Interviewer: The target is an acyl carrier protein from Nocardiaceae, with this sequence: MTIDDELRAIVAKTTGLQASDLADEDHVHDHLGLSSLDLIAVYGYFEDKYEISISDSEADEVLTLLQLQQLIQSKAAAGSQC

The starting design is a 93-residue minibinder: NSENFEVRFEGSIMIVDAKTGQVLTADLYQFAKLLRFLGFGKEAIRELAERHVRKELPRLSERDREEIVDAFVERAEEVYDLVKREEREAALN

Backbone model:
Amino acid sequence: MTIDDELRAIVAKTTGLQASDLADEDHVHDHLGLSSLDLIAVYGYFEDKYEISISDSEADEVLTLLQLQQLIQSKAAAGSQC
Amino acid sequence: NSENFEVRFEGSIMIVDAKTGQVLTADLYQFAKLLRFLGFGKEAIRELAERHVRKELPRLSERDREEIVDAFVERAEEVYDLVKREEREAALN
Repeated sequence: MTIDDELRAIVAKTTGLQASDLADEDHVHDHLGLSSLDLIAVYGYFEDKYEISISDSEADEVLTLLQLQQLIQSKAAAGSQC
Repeated sequence: NSENFEVRFEGSIMIVDAKTGQVLTADLYQFAKLLRFLGFGKEAIRELAERHVRKELPRLSERDREEIVDAFVERAEEVYDLVKREEREAALN
């Protein structure tokens, strides 16, 4: 299961939205209804899973579902060298 | 109970920085559901809340932030237990 697939499942389960209705351009706060607290928990989950660290400044740049996925993916890929 | 249902969807903790008027709100019901799905136990709530408060209310002293976190954790743990009970009841159907 890809990070994108897993993230979409998490968002759908949390918000009650259908995974098929989630769009890359959806804003995490305004469209998806995720709070900064919710995102901190999501980051904590992936930080533990991939043994990575996502800084507050990196997190502050995330506005959309796609940006969230790309941030997590880039950090996970950097930690999994070779 | 329609009263409990609407409170849950609108049941936010609101924290106001007394000096700036900055408002921090959280939907604890949604947060609890997220934690349950991610496999976090109730013991994870304090660390996540501390990270949240430090990020969102950096002007406050460590002492003030700890007081806010204590209040937050107390309520969030109650909501976590509520969601856990709802999951158990749903599984029995």

Where do they meet?

Designer: On a mostly helical face of the target, where hydrophobic Ile10, Leu37, Ile40, Ala41 and Tyr45 lie near acidic Asp38, Glu47 and Asp60. The binder's first helix and the following loop reach from target Leu37 to Ile10 and Tyr45, its second helix covers Ile40, and its third also touches Leu37. The structures and every effect on binding here come from computational prediction, with nothing measured.

Interviewer: Each step is compared with the parent sequence, the best binder so far. What do p.Phe31Met in the first helix and p.Arg51Val in the second do?

Designer: Together they are predicted to diminish binding sharply. Met31 still meets target Leu37. Val51 stays against target Ile40 but loses arginine's salt bridge to Glu47 and its hydrogen bond to the Ile54 backbone. Binder His52 also loses its hydrogen bond to target Ser36. The polar losses may matter, but either substitution could be responsible.

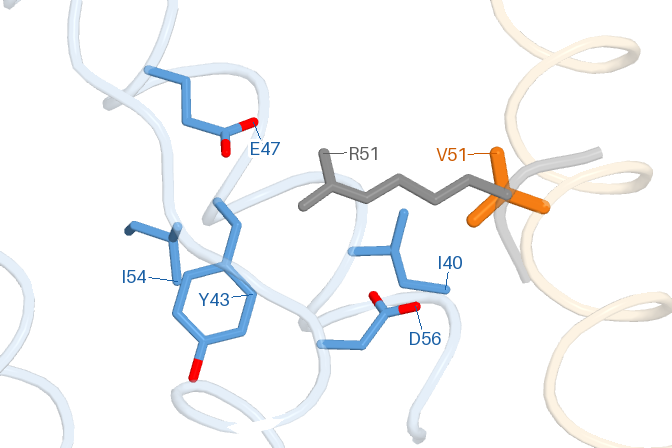
The p.Arg51Val substitution, with the old side chain gray, the new one orange, and target Ile40, Tyr43, Glu47, Ile54 and Asp56 blue. Only one of the repeated predictions is pictured each time, with dashes for its possible hydrogen bonds; the description keeps to bonds found in a majority of the models.

Interviewer: What about p.His52Phe, in the second helix?

Designer: It is predicted to boost binding and joins the parent sequence. Phe52 rests against target Ser36, Leu37 and Ile40, as histidine does. The hydrogen bond to Ser36 goes, as does binder Lys55's contact with target Asp56. A nonpolar ring probably suits this largely hydrophobic patch well enough to outweigh those losses.

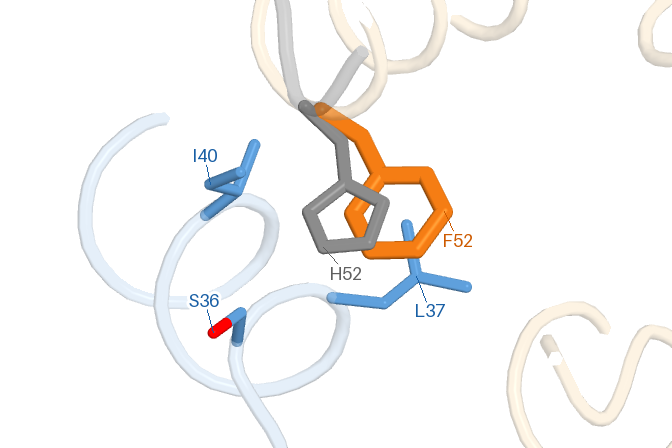
The p.His52Phe substitution beside target Ser36, Leu37 and Ile40.

Interviewer: And p.Leu35Thr in the first helix with p.Lys55Gly in the second?

Designer: Predicted binding is essentially unchanged, so the parent sequence stays. Either residue at position 35 only grazes target Ala41. Gly55 gives up the salt bridge to target Asp60, while binder Arg54 gains one to target Asp56, which may compensate.

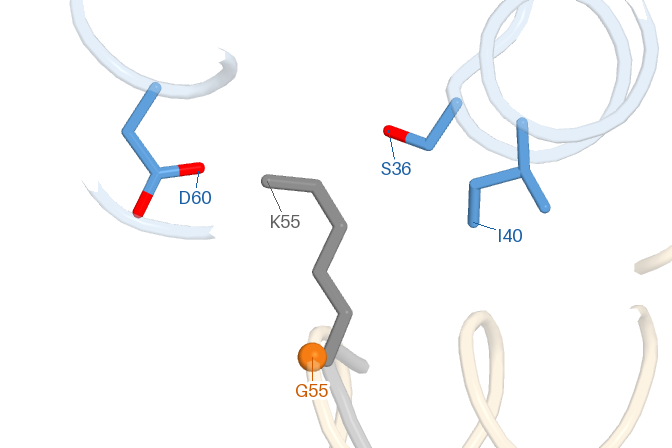
The p.Lys55Gly substitution with target Ser36, Ile40 and Asp60.

Interviewer: How does p.Leu34Arg in the first helix fare with p.Phe72Glu in the third?

Designer: This step is predicted to diminish binding greatly. In the parent sequence, Leu34 lies against target Thr14, Asp38 and Ala41, and Phe72 against target Leu37. The variant cannot be placed reliably on the target, so its contacts are unknown. Burying charges in place of hydrophobic side chains is a plausible cost.

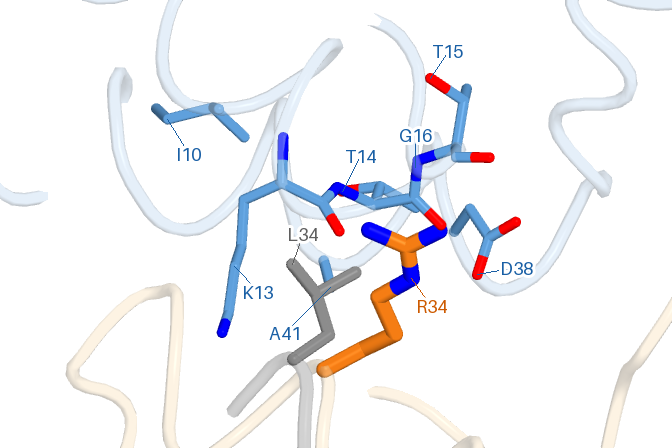
The p.Leu34Arg substitution, laid onto the parent sequence's pose, near target Ile10, Thr14, Asp38 and Ala41.

Interviewer: What happens with p.Phe52Leu?

Designer: Leucine is predicted to diminish binding. It reaches the same target residues, Ser36, Leu37 and Ile40, so the contacts alone don't explain the drop. A broad, flat ring may cover them better than a branched chain.

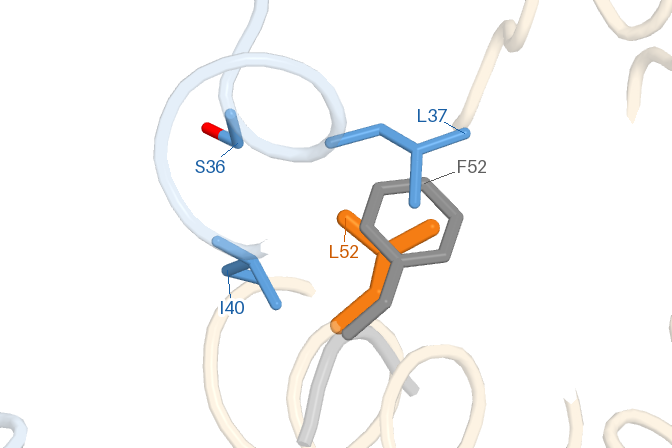
The p.Phe52Leu substitution beside target Ser36, Leu37 and Ile40.

Interviewer: And p.Leu34Phe together with p.Phe72Tyr?

Designer: They are predicted to diminish binding strongly. Phe34 adds target Ile10 and Val42 to leucine's contacts, while Tyr72 now only brushes target Leu37. Binder Phe31 also gains target Ala41, and binder Arg54 pairs with target Asp56. Extra contacts need not mean a better fit: the ring at 34 may crowd the site, or the hydroxyl at 72 may suit its nonpolar neighbor poorly.

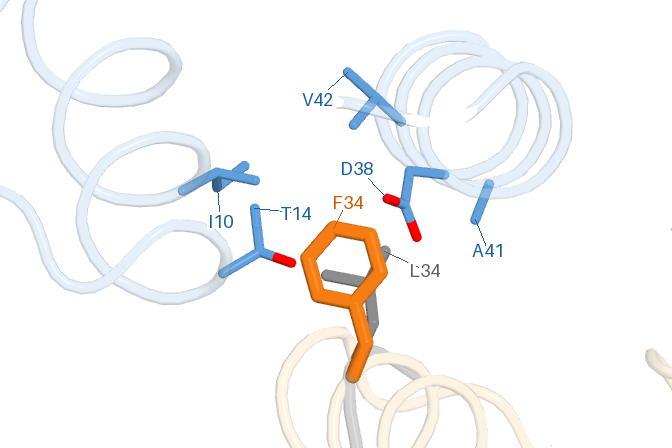
The p.Leu34Phe substitution among target Ile10, Thr14, Asp38, Ala41 and Val42.

Interviewer: What does p.Glu47Tyr do in the binder's second helix?

Designer: It is predicted to diminish binding. Neither side chain holds a lasting contact with the target, so the interface offers no direct explanation.

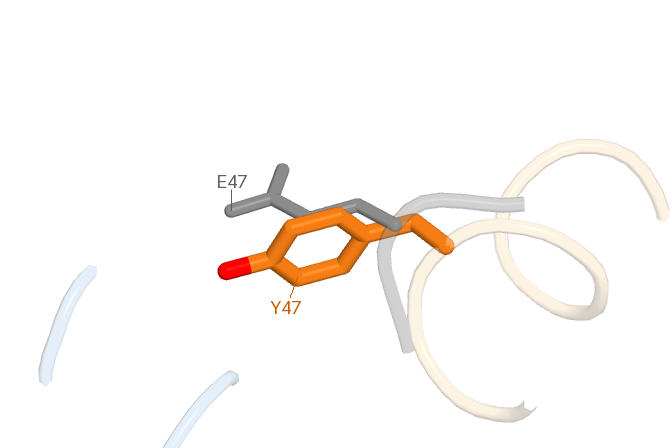
The binder's p.Glu47Tyr substitution, with no target residue close enough to be drawn.

Interviewer: How about p.Gln30Arg and p.Phe37Tyr, both in the first helix?

Designer: The pair is predicted to boost binding, and both join Phe52 in the parent sequence. Gln30 touches the target in the starting design but has no stable contact once Phe52 is present. Arg30 forms a salt bridge with target Asp38 and a hydrogen bond to the Gly33 backbone. Tyr37 keeps phenylalanine's place against target Ile10 and Lys13. A positive charge beside an acidic residue is an appealing explanation, though neither substitution is tested alone.

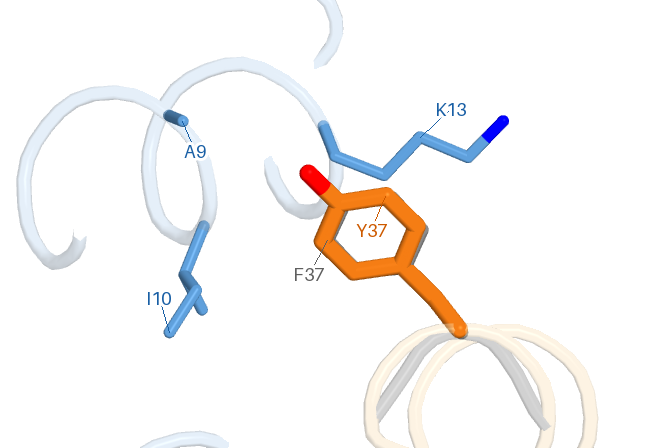
The p.Phe37Tyr substitution next to target Ala9, Ile10 and Lys13.

Interviewer: What comes of p.Leu34Lys with p.Phe52Met?

Designer: These are predicted to diminish binding by a wide margin. Lys34 hydrogen-bonds to target Thr14 and still touches Asp38 and Ala41, but forms no salt bridge. Met52 keeps target Leu37 and Ile40 and loses Ser36, which binder Glu56 now touches. Binder Arg54 gains a salt bridge to target Asp56. A partly buried charge, the missing ring, or both could account for the decline.

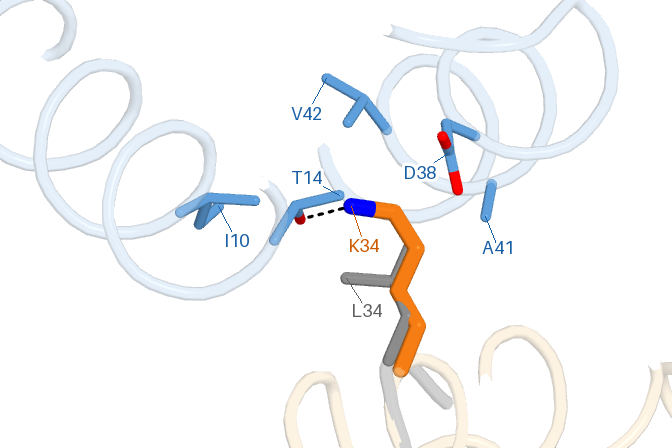
The p.Leu34Lys substitution among target Ile10, Thr14, Asp38, Ala41 and Val42.

Interviewer: And p.Phe31Trp on its own?

Designer: Tryptophan is predicted to diminish binding. It keeps the contact with target Leu37 and even adds a hydrogen bond to that residue's backbone, so no lost contact explains the result. The larger ring may fit less comfortably.

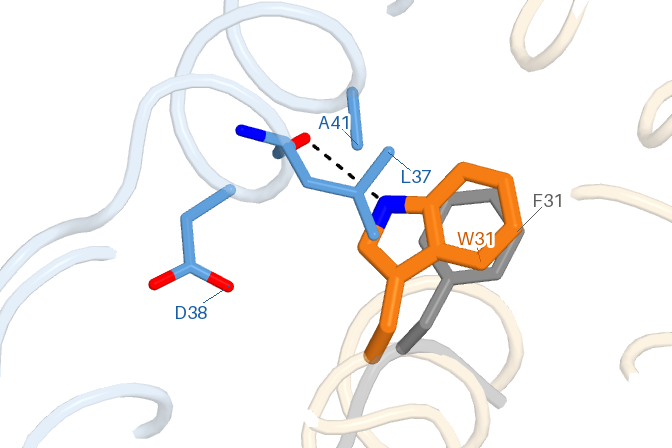
The p.Phe31Trp substitution beside target Leu37, Asp38 and Ala41.

Interviewer: What about p.Ala26Gly in the third strand, with p.Leu34Met?

Designer: That combination is predicted to diminish binding severely. Position 26 only skims target Leu37 either way, and Met34 meets target Thr14, Asp38 and Ala41 just as leucine does. The contacts leave this unexplained. Glycine may loosen the strand, or flexible methionine may cost more to hold in place.

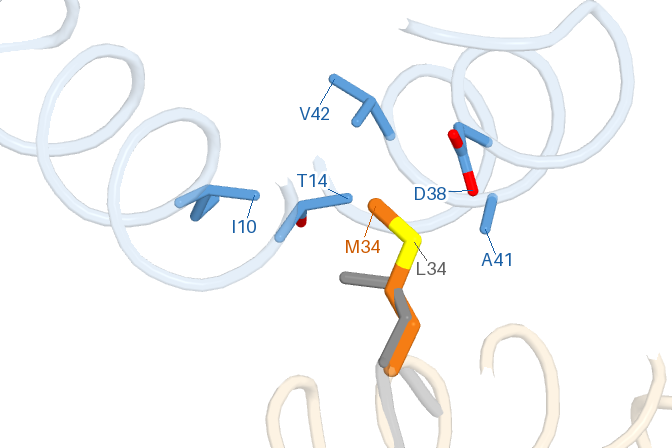
The p.Leu34Met substitution among target Ile10, Thr14, Asp38, Ala41 and Val42.

Interviewer: How does p.Phe31Tyr compare with the parent sequence?

Designer: It is predicted to diminish binding. Tyr31 still sits against target Leu37, but other contacts shift. Binder Arg30 and Arg51 lose their hydrogen bonds to the target backbone at Gly33 and Ile54, and target Ala41 loses binder Leu34 while gaining Phe40. Making room for the hydroxyl may nudge the whole interface.

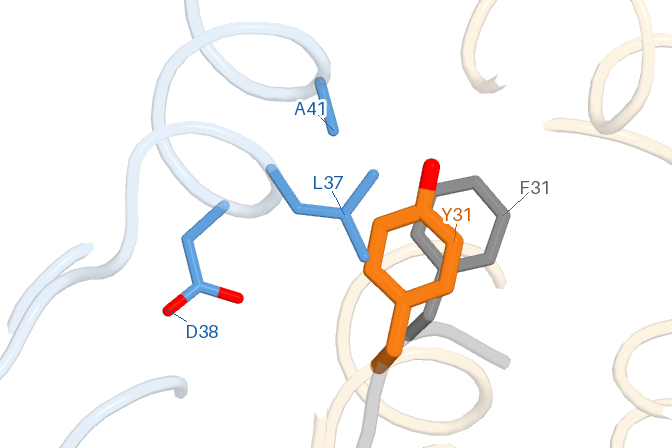
The p.Phe31Tyr substitution beside target Leu37, Asp38 and Ala41.

Interviewer: And p.Phe31Leu with p.Phe40Ser, in the loop after the first helix?

Designer: Together they are predicted to diminish binding steeply. Leu31 retains target Leu37, but Ser40 gives up the ring's hold on target Gly44 and Tyr45. Binder Leu38 loses target Ala41, and binder Phe52 loses target Ser36. The Glu47 residues of the two chains also draw close, like charge to like, although binder Arg54 pairs with target Asp56. Uncovering Gly44 and Tyr45 probably contributes, but its share cannot be separated from that of Leu31.

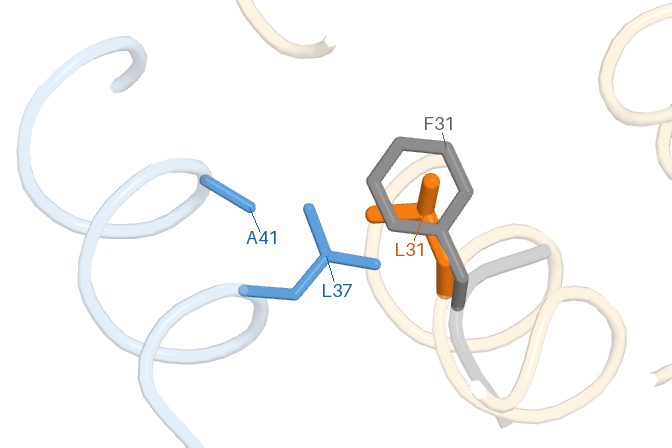
The p.Phe31Leu substitution with target Leu37 and Ala41.

Interviewer: What does p.Leu38Val do in the first helix?

Designer: Valine is predicted to diminish binding. It keeps target Ile10 and Tyr45 but no longer reaches Ala41, and binder Leu34 loses target Thr14. Binder Phe31 and Phe40 pick up target Ala41 and Asp48, respectively, apparently without making up the difference. Leucine's extra length seems useful for filling this hydrophobic space.

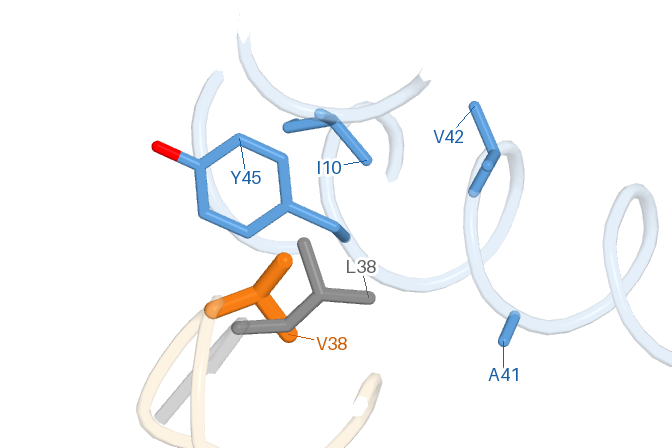
The p.Leu38Val substitution among target Ile10, Ala41, Val42 and Tyr45.

Interviewer: What about p.Phe72Leu?

Designer: This substitution alone is predicted to diminish binding greatly. Leu72 has no persistent contact with the target, whereas phenylalanine reaches Leu37. Binder Phe31 gains target Ala41, but the third helix seems to need the ring's reach to help enclose Leu37.

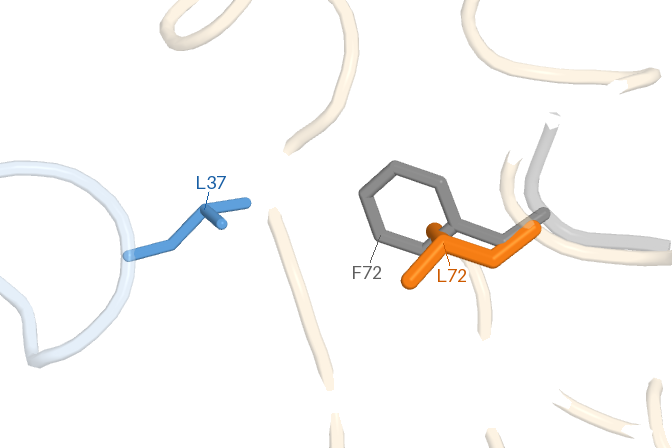
The p.Phe72Leu substitution near target Leu37.

Interviewer: And p.Phe31Tyr combined with p.Phe52Ala?

Designer: The step is predicted to diminish binding. Tyr31 stays on target Leu37, and the small Ala52 keeps Leu37 but loses Ser36 and Ile40. Binder Glu56 now touches Ser36. As with Tyr31 alone, binder Leu34 loses target Ala41 and binder Arg51 loses its bond to the target's Ile54 backbone. Since Tyr31 is already unfavorable by itself, alanine's own cost is unclear.

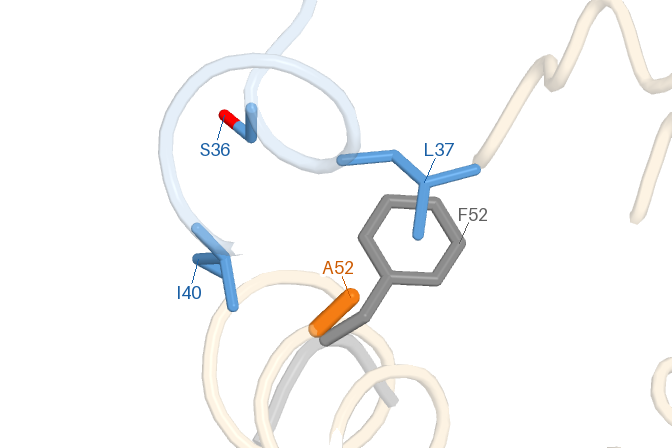
The p.Phe52Ala substitution beside target Ser36, Leu37 and Ile40.

Interviewer: How does p.Phe72Trp fare?

Designer: It is predicted to diminish binding, though less than leucine at this position. Trp72 preserves the contact with target Leu37, which may explain the milder loss. The contacts don't show why it trails phenylalanine, but its bulk could be awkward.

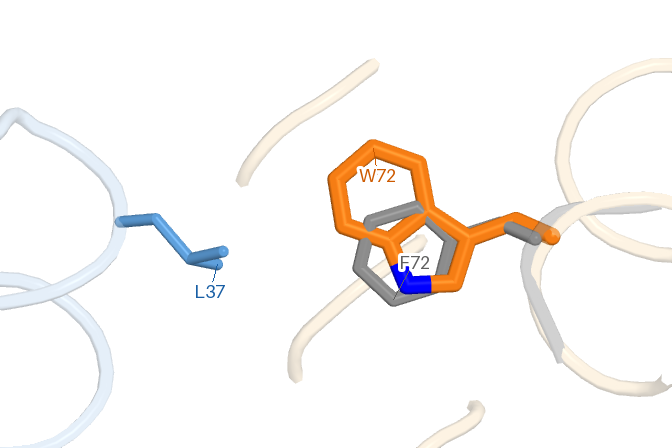
The p.Phe72Trp substitution near target Leu37.

Interviewer: Which design comes out best overall?

Designer: The one carrying p.Gln30Arg, p.Phe37Tyr and p.His52Phe. Together they are predicted to boost binding greatly over the start, and the interface is modelled with confidence.

Its sequence is: NSENFEVRFEGSIMIVDAKTGQVLTADLYRFAKLLRYLGFGKEAIRELAERFVRKELPRLSERDREEIVDAFVERAEEVYDLVKREEREAALN

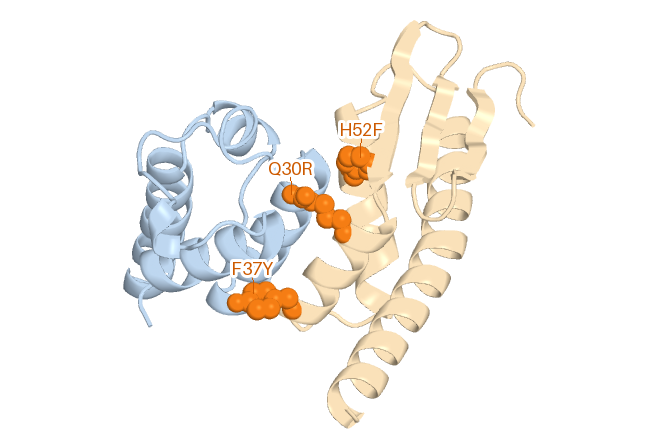
The whole final complex, with the target pale blue, the binder pale orange, and the side chains that differ from the start as orange spheres.

Interviewer: So what does this target want from a binder?

Designer: The predictions favor a closely fitted hydrophobic center, with phenylalanines at binder positions 31, 52 and 72 around target Leu37. They favor leucine at 38, spanning target Ile10, Ala41 and Tyr45. Binder Leu34 over target Thr14, Asp38 and Ala41, and binder Phe40 over target Gly44 and Tyr45, also look worth keeping, though that evidence comes only from paired substitutions. Binder Tyr37 covers target Ile10 and Lys13, and the untested binder Leu48 meets target Ile40.

Around that center, the favored design sets positive charges against the target's acids: Arg30 with Asp38, Arg51 with Glu47, and Lys55 with Asp60, although that last pairing appears dispensable. Binder Glu56 adds a hydrogen bond to target Ser36.

The predictions argue against shortening the central side chains, enlarging the rings at 31 or 72, adding a hydroxyl at 31 and, less certainly, putting charge at 34 or 72. In the center, they favor nonpolar side chains of matching size and shape over an extra hydrogen bond.